# Reshaping a nanobody against a Chloroflexota nucleotidyltransferase domain

The target is a nucleotidyltransferase domain-containing protein from Chloroflexota.

Target sequence: MPNQTVQQAIQMMVERLVARFDPEQIILFGSQARESANPASDVDLLVIMPFSGSKRAKQLEMRVALRDITIPKDIILATPDEVTRRRDIVGTIIRPALREGKVLYARSPE

Starting nanobody (VHH), numbered sequentially along the chain: QVQLVETGGGLVQPGGSLRLSCTASGFPLRNYMMTWYRQAPGKQRELVAVISVDGRSTNYTDSVRGRFTISRDNTKNMVYLQMNSLKPEDTAVYYCNVFGGGSWGQGTQVTVSS

A model of the two together, with the target as the first chain:
């Protein structure tokens, strides 16, 4: 589990991402999701949502929205379809995120 | 505005049981990974238990594993902590929150004393 300061920063990011982008899910992955997380490790978030246009532009928009939260972080955007296609492909970021990650937020089904 | 409300605390003898409840108005707990924390006098707030959004995955700090059970009812927007085999070391104010903590409620006092 991340330390208390890192946990608070993650929660701030989740709240802002939910409010600004209305994602379907947010998953914490990488070292901060593991039992032995180093407080200085990057926070890796997988944000799952549909979008049109450039993935890189949308990811940049998210990073700009979070830039005042100064902990080291990486934001990876994927569509639900990409997640389905890539969840079992070795070497992708998505596969370890789904296998080892912690779902911090999921929108309720309609 | 978010208001987390913890209930179910009280005074209990060692070996006893209590069930804590967590609810919120204006906030969909059901959408978030939820956590119980506790804070004993003079100590920092510590994580006790965590439950996944869908309720299928749980984890606990070592000192309570096997004695406490976190659960949730997403249709009622509620989170619970069943506390069995209580020990004096479990005495604390108990809080629920999203993972990482946002605005804290007042908590509910659990006191385990002979």
């Amino acid at each position: 589990m991340p330390n208390q300061t890192v946990q608070q920063a993650i929660q701030m990011m989740v709240e802002r991402l939910v409010a600004r982008f209305d994602p379907e899910q947010i998953i914490l992955f990488g070292s901060q999701a593991r039992e032995s997380a180093n407080p200085a490790s990057d926070v890796d978030l997988l944000v799952i949502m549909p979008f049109s246009g450039s993935k890189r532009a949308k990811q940049l928009e998210m990073r700009v929205a979070l830039r005042d939260i100064t902990i080291p972080k990486d934001i990876i955007l994927a569509t639900p379809d990409e997640v389905t296609r890539r969840r079992d492909i070795v070497g992708t970021i998505i596969r370890p995120a789904l296998r080892e990650g912690k779902v911090l937020y999921a929108r309720s089904p309609e | 505005q978010v208001q987390l409300v913890e209930t179910g605390g009280g005074l209990v003898q060692p070996g006893g049981s209590l069930r804590l409840s967590c609810t919120a108005s204006g906030f969909p707990l059901r959408n978030y990974m939820m956590t119980w924390y506790r804070q004993a006098p003079g100590k920092q707030r510590e994580l006790v238990a965590v439950i996944s959004v869908d309720g299928r995955s749980t984890n606990y700090t070592d000192s309570v594993r096997g004695r406490f059970t976190i659960s949730r009812d997403n249709t009622k927007n509620m989170v619970y902590l069943q506390m069995n085999s209580l020990k004096p070391e479990d005495t604390a104010v108990y809080y629920c929150n999203v993972f990482g903590g946002g605005s804290w409620g007042q908590g509910t006092q659990v006191t385990v004393s002979s």

All structures and binding effects here are model predictions, and experiments might show otherwise.

## Mutant 1: F99W

With F99W, predicted binding is greatly improved over the starting design. In the binder's CDR3, Phe99 lies against the target's Met1, Pro2 and Gln7. Trp99 keeps Gln7 and exchanges the other two for Ile10, Leu28 and Leu104. Reaching this nonpolar patch, where a target helix meets a strand, probably explains the gain. This mutant becomes the running best.

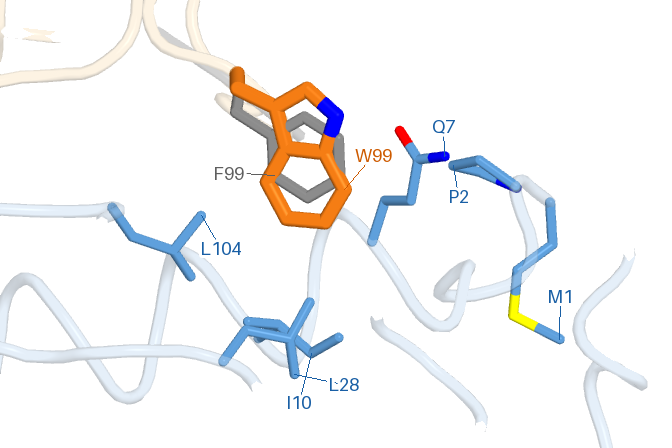
F99W near target Gln7, Ile10, Leu28 and Leu104, with the old side chain gray, the new one orange and target residues blue. These views use one predicted model apiece and draw its polar contacts as dashes; the text goes by what most predictions agree on, which may be fewer bonds.

## Mutant 2: V53L, G101N, G102S

If V53L, G101N and G102S are introduced, the predicted verdict is severe impairment. In the running best, CDR2 Val53 rests on target Val103, while CDR3 Gly101 grazes target Gln11 and Gly102 has no lasting contact. The mutant cannot be placed reliably on the target, so we cannot assign the loss to any one replacement. It is set aside.

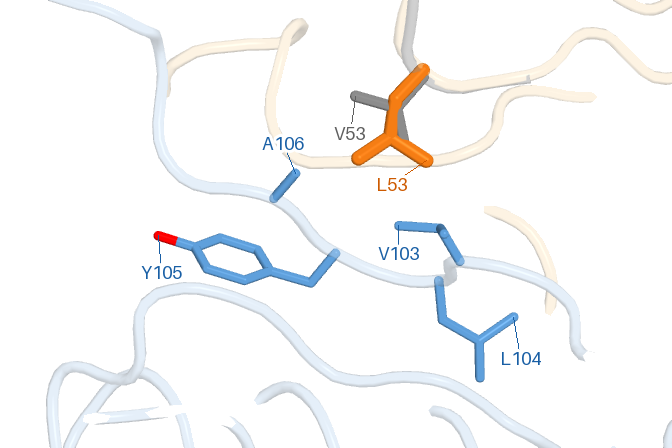
V53L overlaid on the earlier pose, beside target residues Val103 to Ala106.

## Mutant 3: N31R, Y32H, G100E

Under N31R, Y32H and G100E, modelled target engagement falls far below the running best. CDR1 Asn31 normally hydrogen-bonds to target Ala106 and Ser108, and both it and Tyr32 lean on target Tyr105. CDR3 Gly100 skims the target helix. No dependable pose remains. Disturbing the CDR1 contacts or adding charge beside the helix could each be responsible, and we keep none of the three.

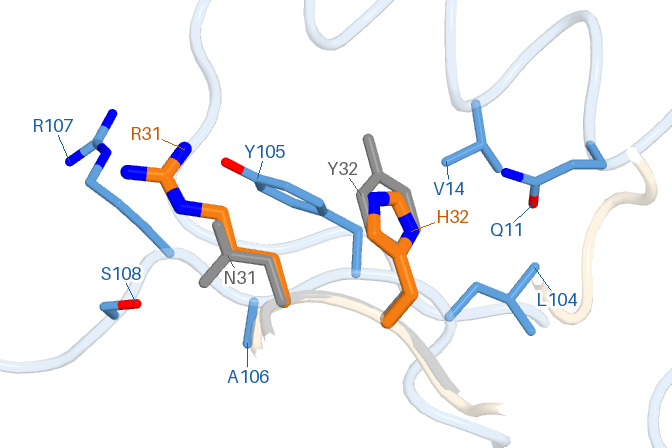
N31R and Y32H overlaid on the earlier pose, near target Tyr105, Ala106 and Ser108.

## Mutant 4: V98S, G101N, G102S

The V98S, G101N, G102S form is predicted to grip the target more tightly than the running best. In CDR3, Val98's packing against target Gln11 gives way to a backbone hydrogen bond from Ser98. Asn101 also bonds to Gln11 through backbone, and Ser102 bonds to target Glu15. Framework Tyr37 gains packing and a hydrogen bond with target Gln7, although Trp99 loses target Leu28.

Small polar residues appear to suit this polar helix face. G101N and G102S also occur in mutant 2, so their effect may depend on the residues at binder positions 53 and 98. All three replacements enter the running best.

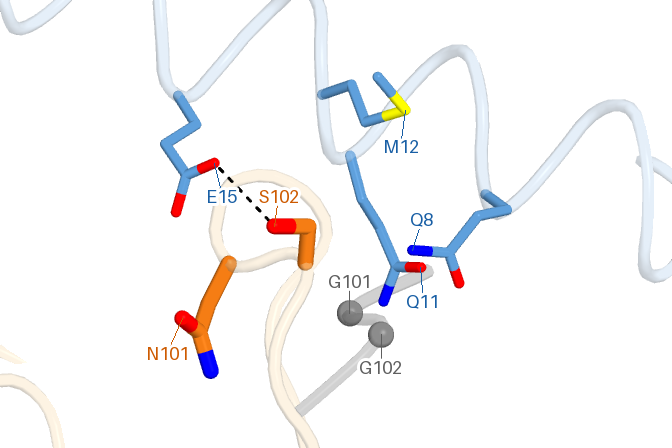
G101N and G102S beside target Gln8, Gln11, Met12 and Glu15.

## Mutant 5: M33I

If M33I is engineered into the binder, the target is expected to find it a far looser partner. CDR1 Met33 lies against target Leu104, and their backbones are hydrogen-bonded. With isoleucine, the model finds no convincing complex. Both side chains are nonpolar, but isoleucine branches next to the backbone and may fit this close pairing poorly. Met33 stays.

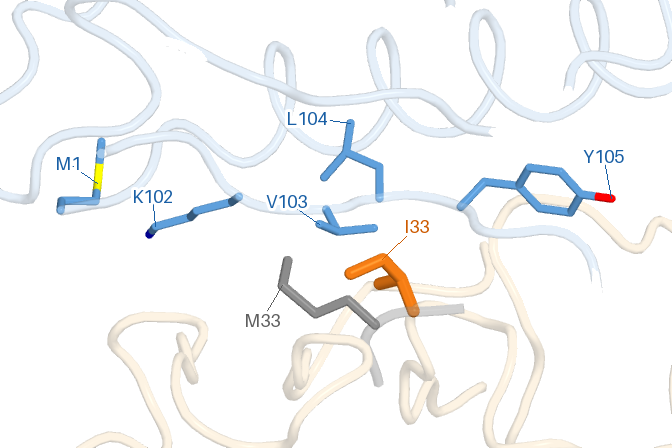
M33I near target Met1 and residues Lys102 to Tyr105.

## Mutant 6: N97F

For the binder carrying N97F, predicted association is disfavored relative to the running best. Asn97, in CDR3, only brushes target Gln11. Phe97 presses against both Gln7 and Gln11, and Trp99 also picks up Gln11, but binder Tyr37 loses its packing on Gln7. The new ring may displace a more useful contact: touching more of the target does not guarantee a better fit. We retain Asn97.

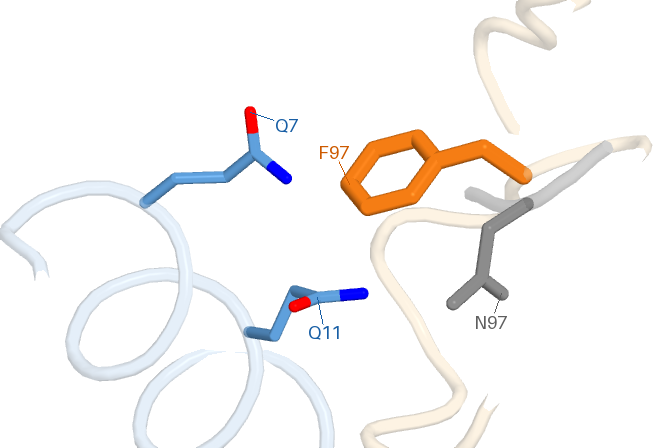
N97F beside target Gln7 and Gln11.

## Mutant 7: N31L, W99H, S102L

With N31L, W99H and S102L, the predicted binding is much weaker than that of the running best, and the pose is uncertain. Leucine side chains cannot make the hydrogen bonds that binder Asn31 forms with target Ser108, or binder Ser102 with target Glu15. Histidine offers target Ile10 and Leu104 a smaller, more polar ring than Trp99. Any of these could matter, and all are dropped.

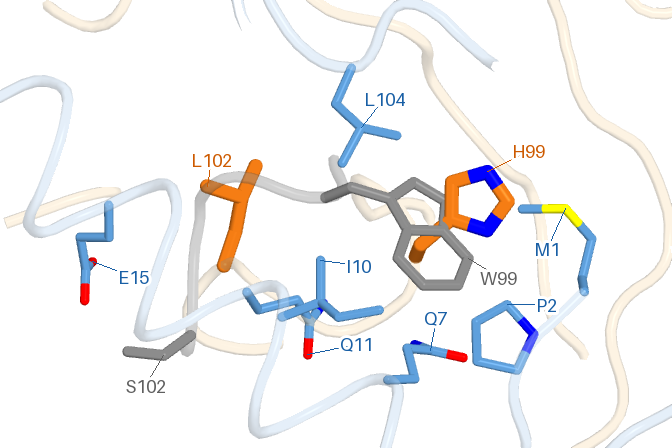
W99H and S102L overlaid on the earlier pose, near target Ile10, Glu15 and Leu104.

## Mutant 8: G100D

If G100D is introduced, the computed result is a large impairment, with no reliable pose. CDR3 Gly100 sits lightly against target Gln11, Val14 and Glu15. Aspartate adds bulk, places a negative charge near Glu15 and restricts the loop's backbone. These are all plausible causes, so a residue with little contact can still be hard to replace. Gly100 stays.

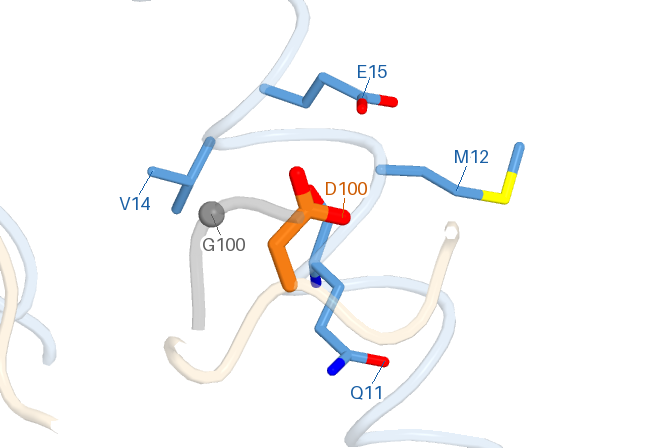
G100D overlaid on the earlier pose, beside target Gln11, Val14 and Glu15.

## Mutant 9: N101D, S102I

The predicted effect of N101D and S102I is sharply reduced engagement relative to the running best. These CDR3 positions previously hydrogen-bond to target Gln11 and Glu15, whereas the mutant has no well-defined placement. Asp101 brings negative charge toward an acidic residue, and Ile102 lacks serine's hydroxyl. Either may hurt, and neither is kept.

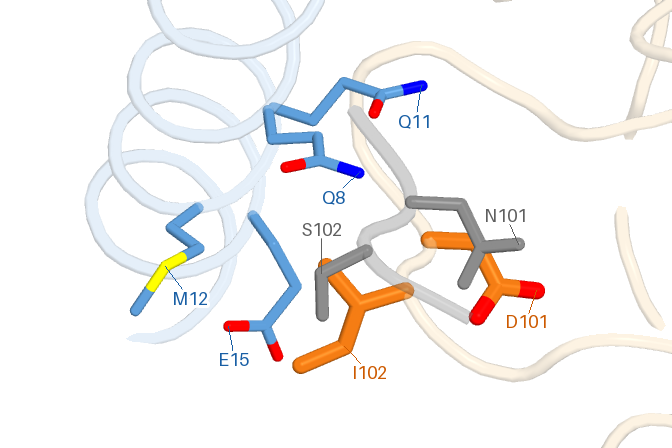
N101D and S102I near target Gln8, Gln11, Met12 and Glu15.

## Mutant 10: M33Y, W99G, S102Y

The M33Y, W99G, S102Y form is modelled to hold the target less tightly than the running best, and its pose shifts. Binder Tyr33 keeps the backbone bond to target Leu104 and reaches Ile10, perhaps partly covering for the missing tryptophan. Gly99 only skims the helix, Tyr102 loses the hydrogen bond to target Glu15, and Tyr37 leaves target Gln7.

New backbone bonds, from binder Leu47 to target Gln4 and binder Val53 to target Val103, apparently do not compensate. The running best stands.

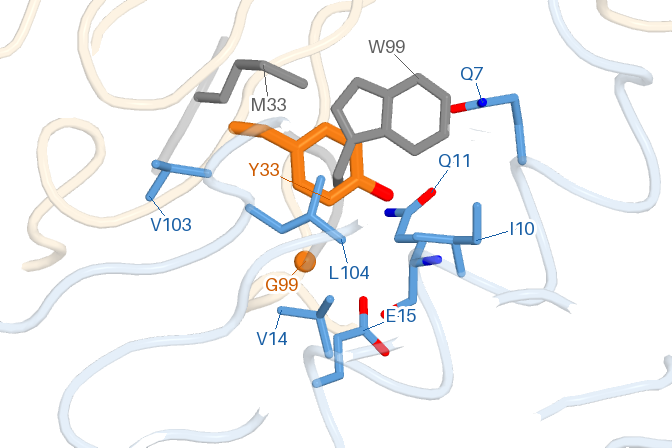
M33Y and W99G near target Gln7, Ile10, Gln11 and Leu104.

## Mutant 11: S98K, N101S

Given S98K and N101S, the binder is predicted to be a much looser partner for the target. Lys98 forms a salt bridge with target Glu15, but the backbone bonds from both replaced positions to Gln11 disappear. Binder Ser102 also loses its bond to Glu15, and Tyr37 loses Gln7. One charge pair seems a poor trade for that network, and we discard the mutant.

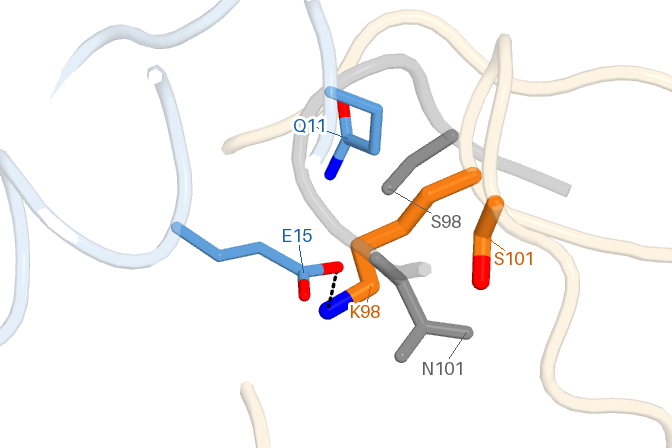
S98K and N101S beside target Gln11 and Glu15.

## Mutant 12: S98N, G100L

For the binder carrying S98N and G100L, computed association is strongly disfavored relative to the running best. No trustworthy pose emerges. Both replacements enlarge CDR3 where Ser98 bonds to target Gln11 and Gly100 passes Val14 and Glu15. Crowding against the helix is a reasonable guess, though we cannot separate the two. Neither is carried forward.

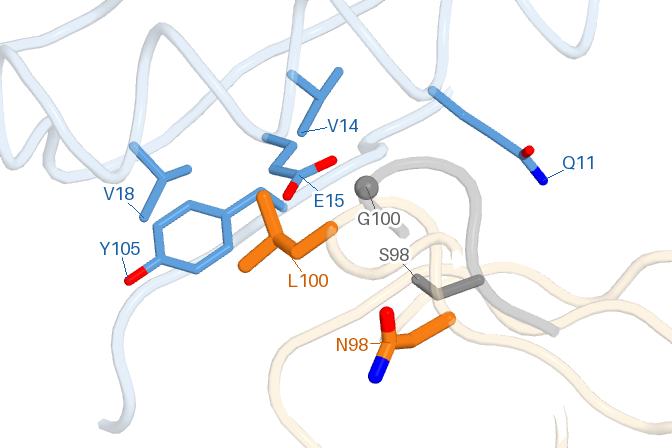
S98N and G100L near target Gln11, Val14, Glu15 and Val18.

## Mutant 13: R30G, V53L

With R30G and V53L, predicted binding improves on the running best. CDR1 Arg30 has only a glancing contact with target Ser108, and Gly30 has no steady one. In CDR2, Leu53 keeps valine's contact with target Val103 and extends to Ala106.

Better nonpolar coverage of the strand may help, as may a more flexible CDR1. V53L also appears in mutant 2, which again suggests that context matters. Both replacements join the running best.

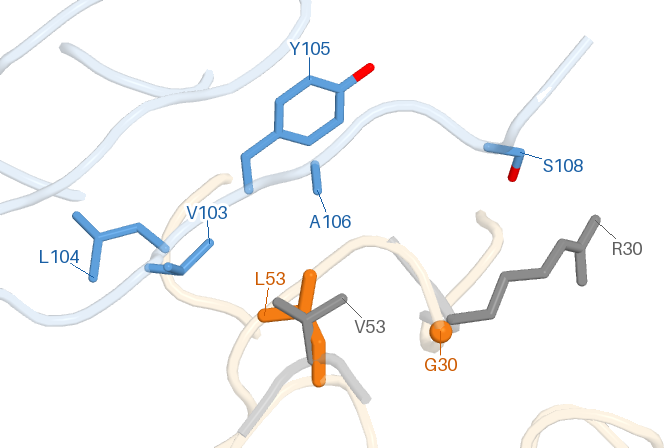
R30G and V53L near target Val103, Ala106 and Ser108.

## Mutant 14: S98K

If S98K is introduced alone, the predicted verdict is a large impairment. Lys98 merely grazes target Gln11, and the backbone bonds to it from binder positions 98 and 101 are lost. Tyr37 no longer packs against target Gln7, while binder Asn31 rearranges its contacts along target Ala106 to Ser108. The long side chain probably unsettles CDR3, so lysine could account for much of mutant 11's loss. Ser98 stays.

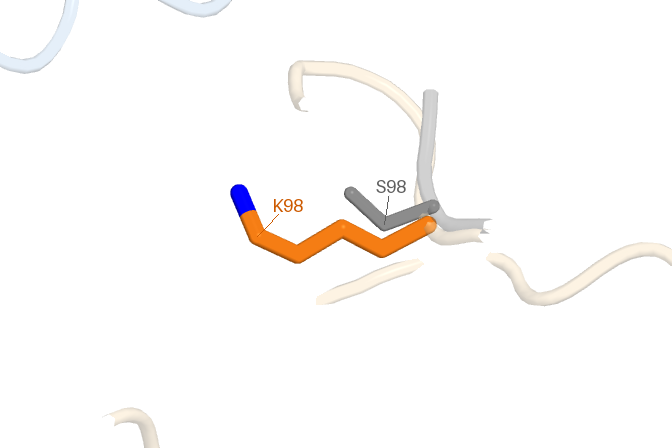
S98K, with no target residue close enough to be drawn.

## Mutant 15: W99T

Under W99T, modelled target engagement is comparable to the running best. Thr99 gives up tryptophan's contacts with target Pro2, Gln7 and Ile10, but still touches Leu104 and hydrogen-bonds to its backbone. Binder Tyr37 gains a bond to target Gln11.

These polar contacts seem to offset the lost packing, so a large ring is not essential in this background. With no clear gain, we keep Trp99.

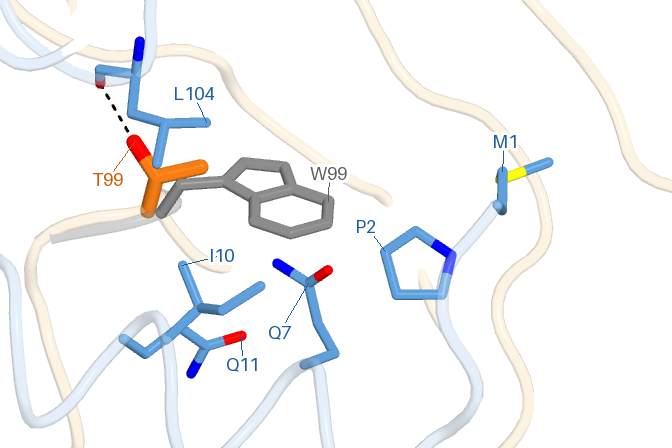
W99T near target Pro2, Gln7, Ile10, Gln11 and Leu104.

## Mutant 16: Y32R, L53T, N101H

The Y32R, L53T, N101H form is predicted to grip far less tightly than the running best, and it has no settled pose. It removes the binder ring that meets target Tyr105, puts a shorter, polar residue by target Val103 and Ala106, and alters a position bonded to target Gln11. With all three CDRs changed, the cause is unresolved. The mutant is set aside.

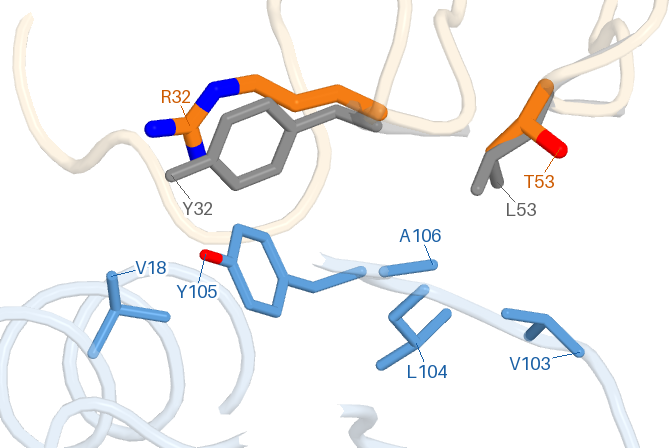
Y32R and L53T overlaid on the earlier pose, near target Val103, Tyr105 and Ala106.

## Mutant 17: Y32R, G100L, N101R

If Y32R, G100L and N101R are built in, the target is expected to find the binder a much weaker partner. The model cannot place it with confidence. Arginine again replaces the ring against target Tyr105, while CDR3 gains two bulky side chains near target Gln11. Lost aromatic packing and crowding are both possible explanations. The running best is unchanged.

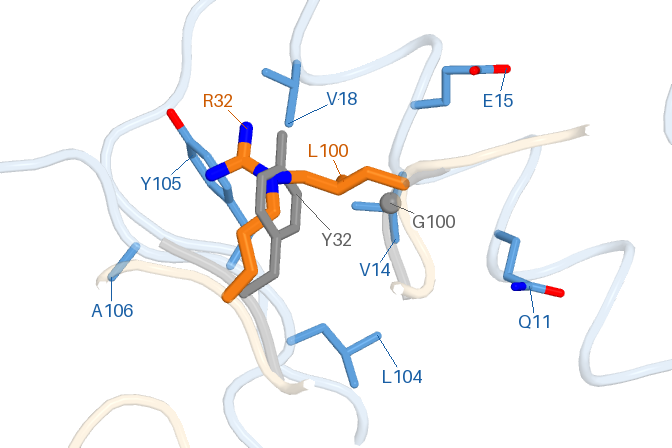
Y32R and G100L overlaid on the earlier pose, near target Gln11, Val14, Glu15 and Tyr105.

## Mutant 18: S98L

For the binder carrying S98L, predicted association is heavily disfavored relative to the running best. Where Ser98 supports a backbone bond to target Gln11, leucine yields no reliable complex. Since uncharged leucine fares badly just as lysine does, size is a likelier problem than charge alone. We retain serine.

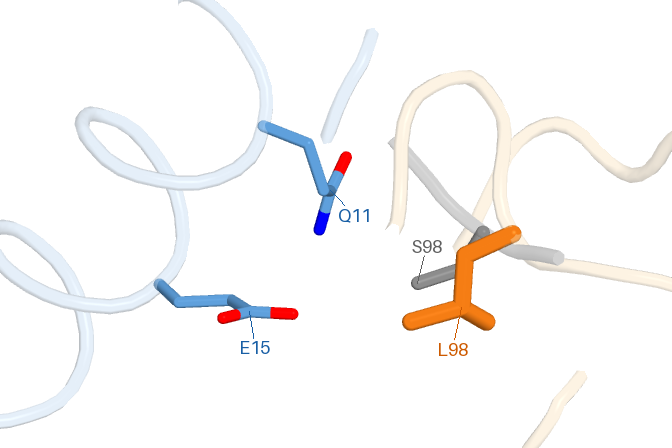
S98L beside target Gln11 and Glu15.

## Mutant 19: Y32L

With Y32L, predicted binding is greatly weakened relative to the running best, and the pose becomes uncertain. This replacement isolates CDR1 Tyr32, which rests against target Tyr105. Leucine is hydrophobic but has neither a flat ring nor a hydroxyl, suggesting that nonpolar bulk alone is insufficient. That agrees with the mutants containing histidine or arginine here. Tyr32 stays.

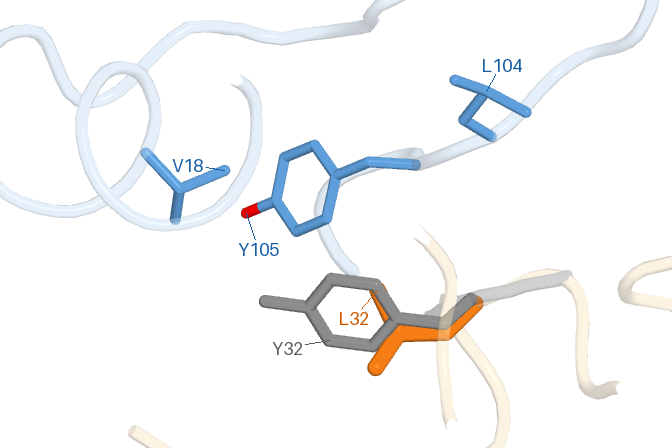
Y32L overlaid on the earlier pose, near target Val18, Leu104 and Tyr105.

## What this target wants from a binder

The best design overall is mutant 13, carrying R30G, V53L, V98S, F99W, G101N and G102S. It is predicted to bind far better than the starting nanobody, with a confidently modelled interface.

Final sequence: QVQLVETGGGLVQPGGSLRLSCTASGFPLGNYMMTWYRQAPGKQRELVAVISLDGRSTNYTDSVRGRFTISRDNTKNMVYLQMNSLKPEDTAVYYCNSWGNSSWGQGTQVTVSS

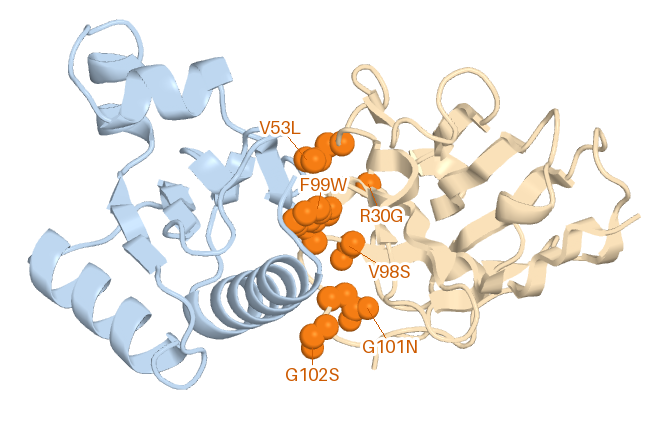
The final complex, with the target pale blue, the binder pale orange and side chains that differ from the start as orange spheres.

Along the target strand from Lys102 to Ala106, the predictions favor backbone pairing supported by well-fitted side chains. Binder Asn31 and Met33 bond to the backbones of target Ala106 and Leu104, Tyr32 meets target Tyr105, and Leu53 covers target Val103 and Ala106. Between strand and helix, binder position 99 does well when it reaches target Leu104, through tryptophan's broad packing or threonine's packing and hydrogen bond.

Along the target helix, they favor a compact, polar, uncharged CDR3. Binder Ser98 and Asn101 bond to target Gln11, Ser102 bonds to target Glu15, and Gly100 leaves room. Framework Tyr37 and Trp104 add hydrogen bonds to target Gln7 and Gln8.

The predictions argue against leucine at binder position 32, isoleucine at 33, phenylalanine at 97, long side chains at 98 and aspartate at 100. Preferences at 31, 53, 101 and 102 are less certain, because those positions change only in combinations. Throughout, a new contact tends to pay off only when the existing hydrogen-bond network survives.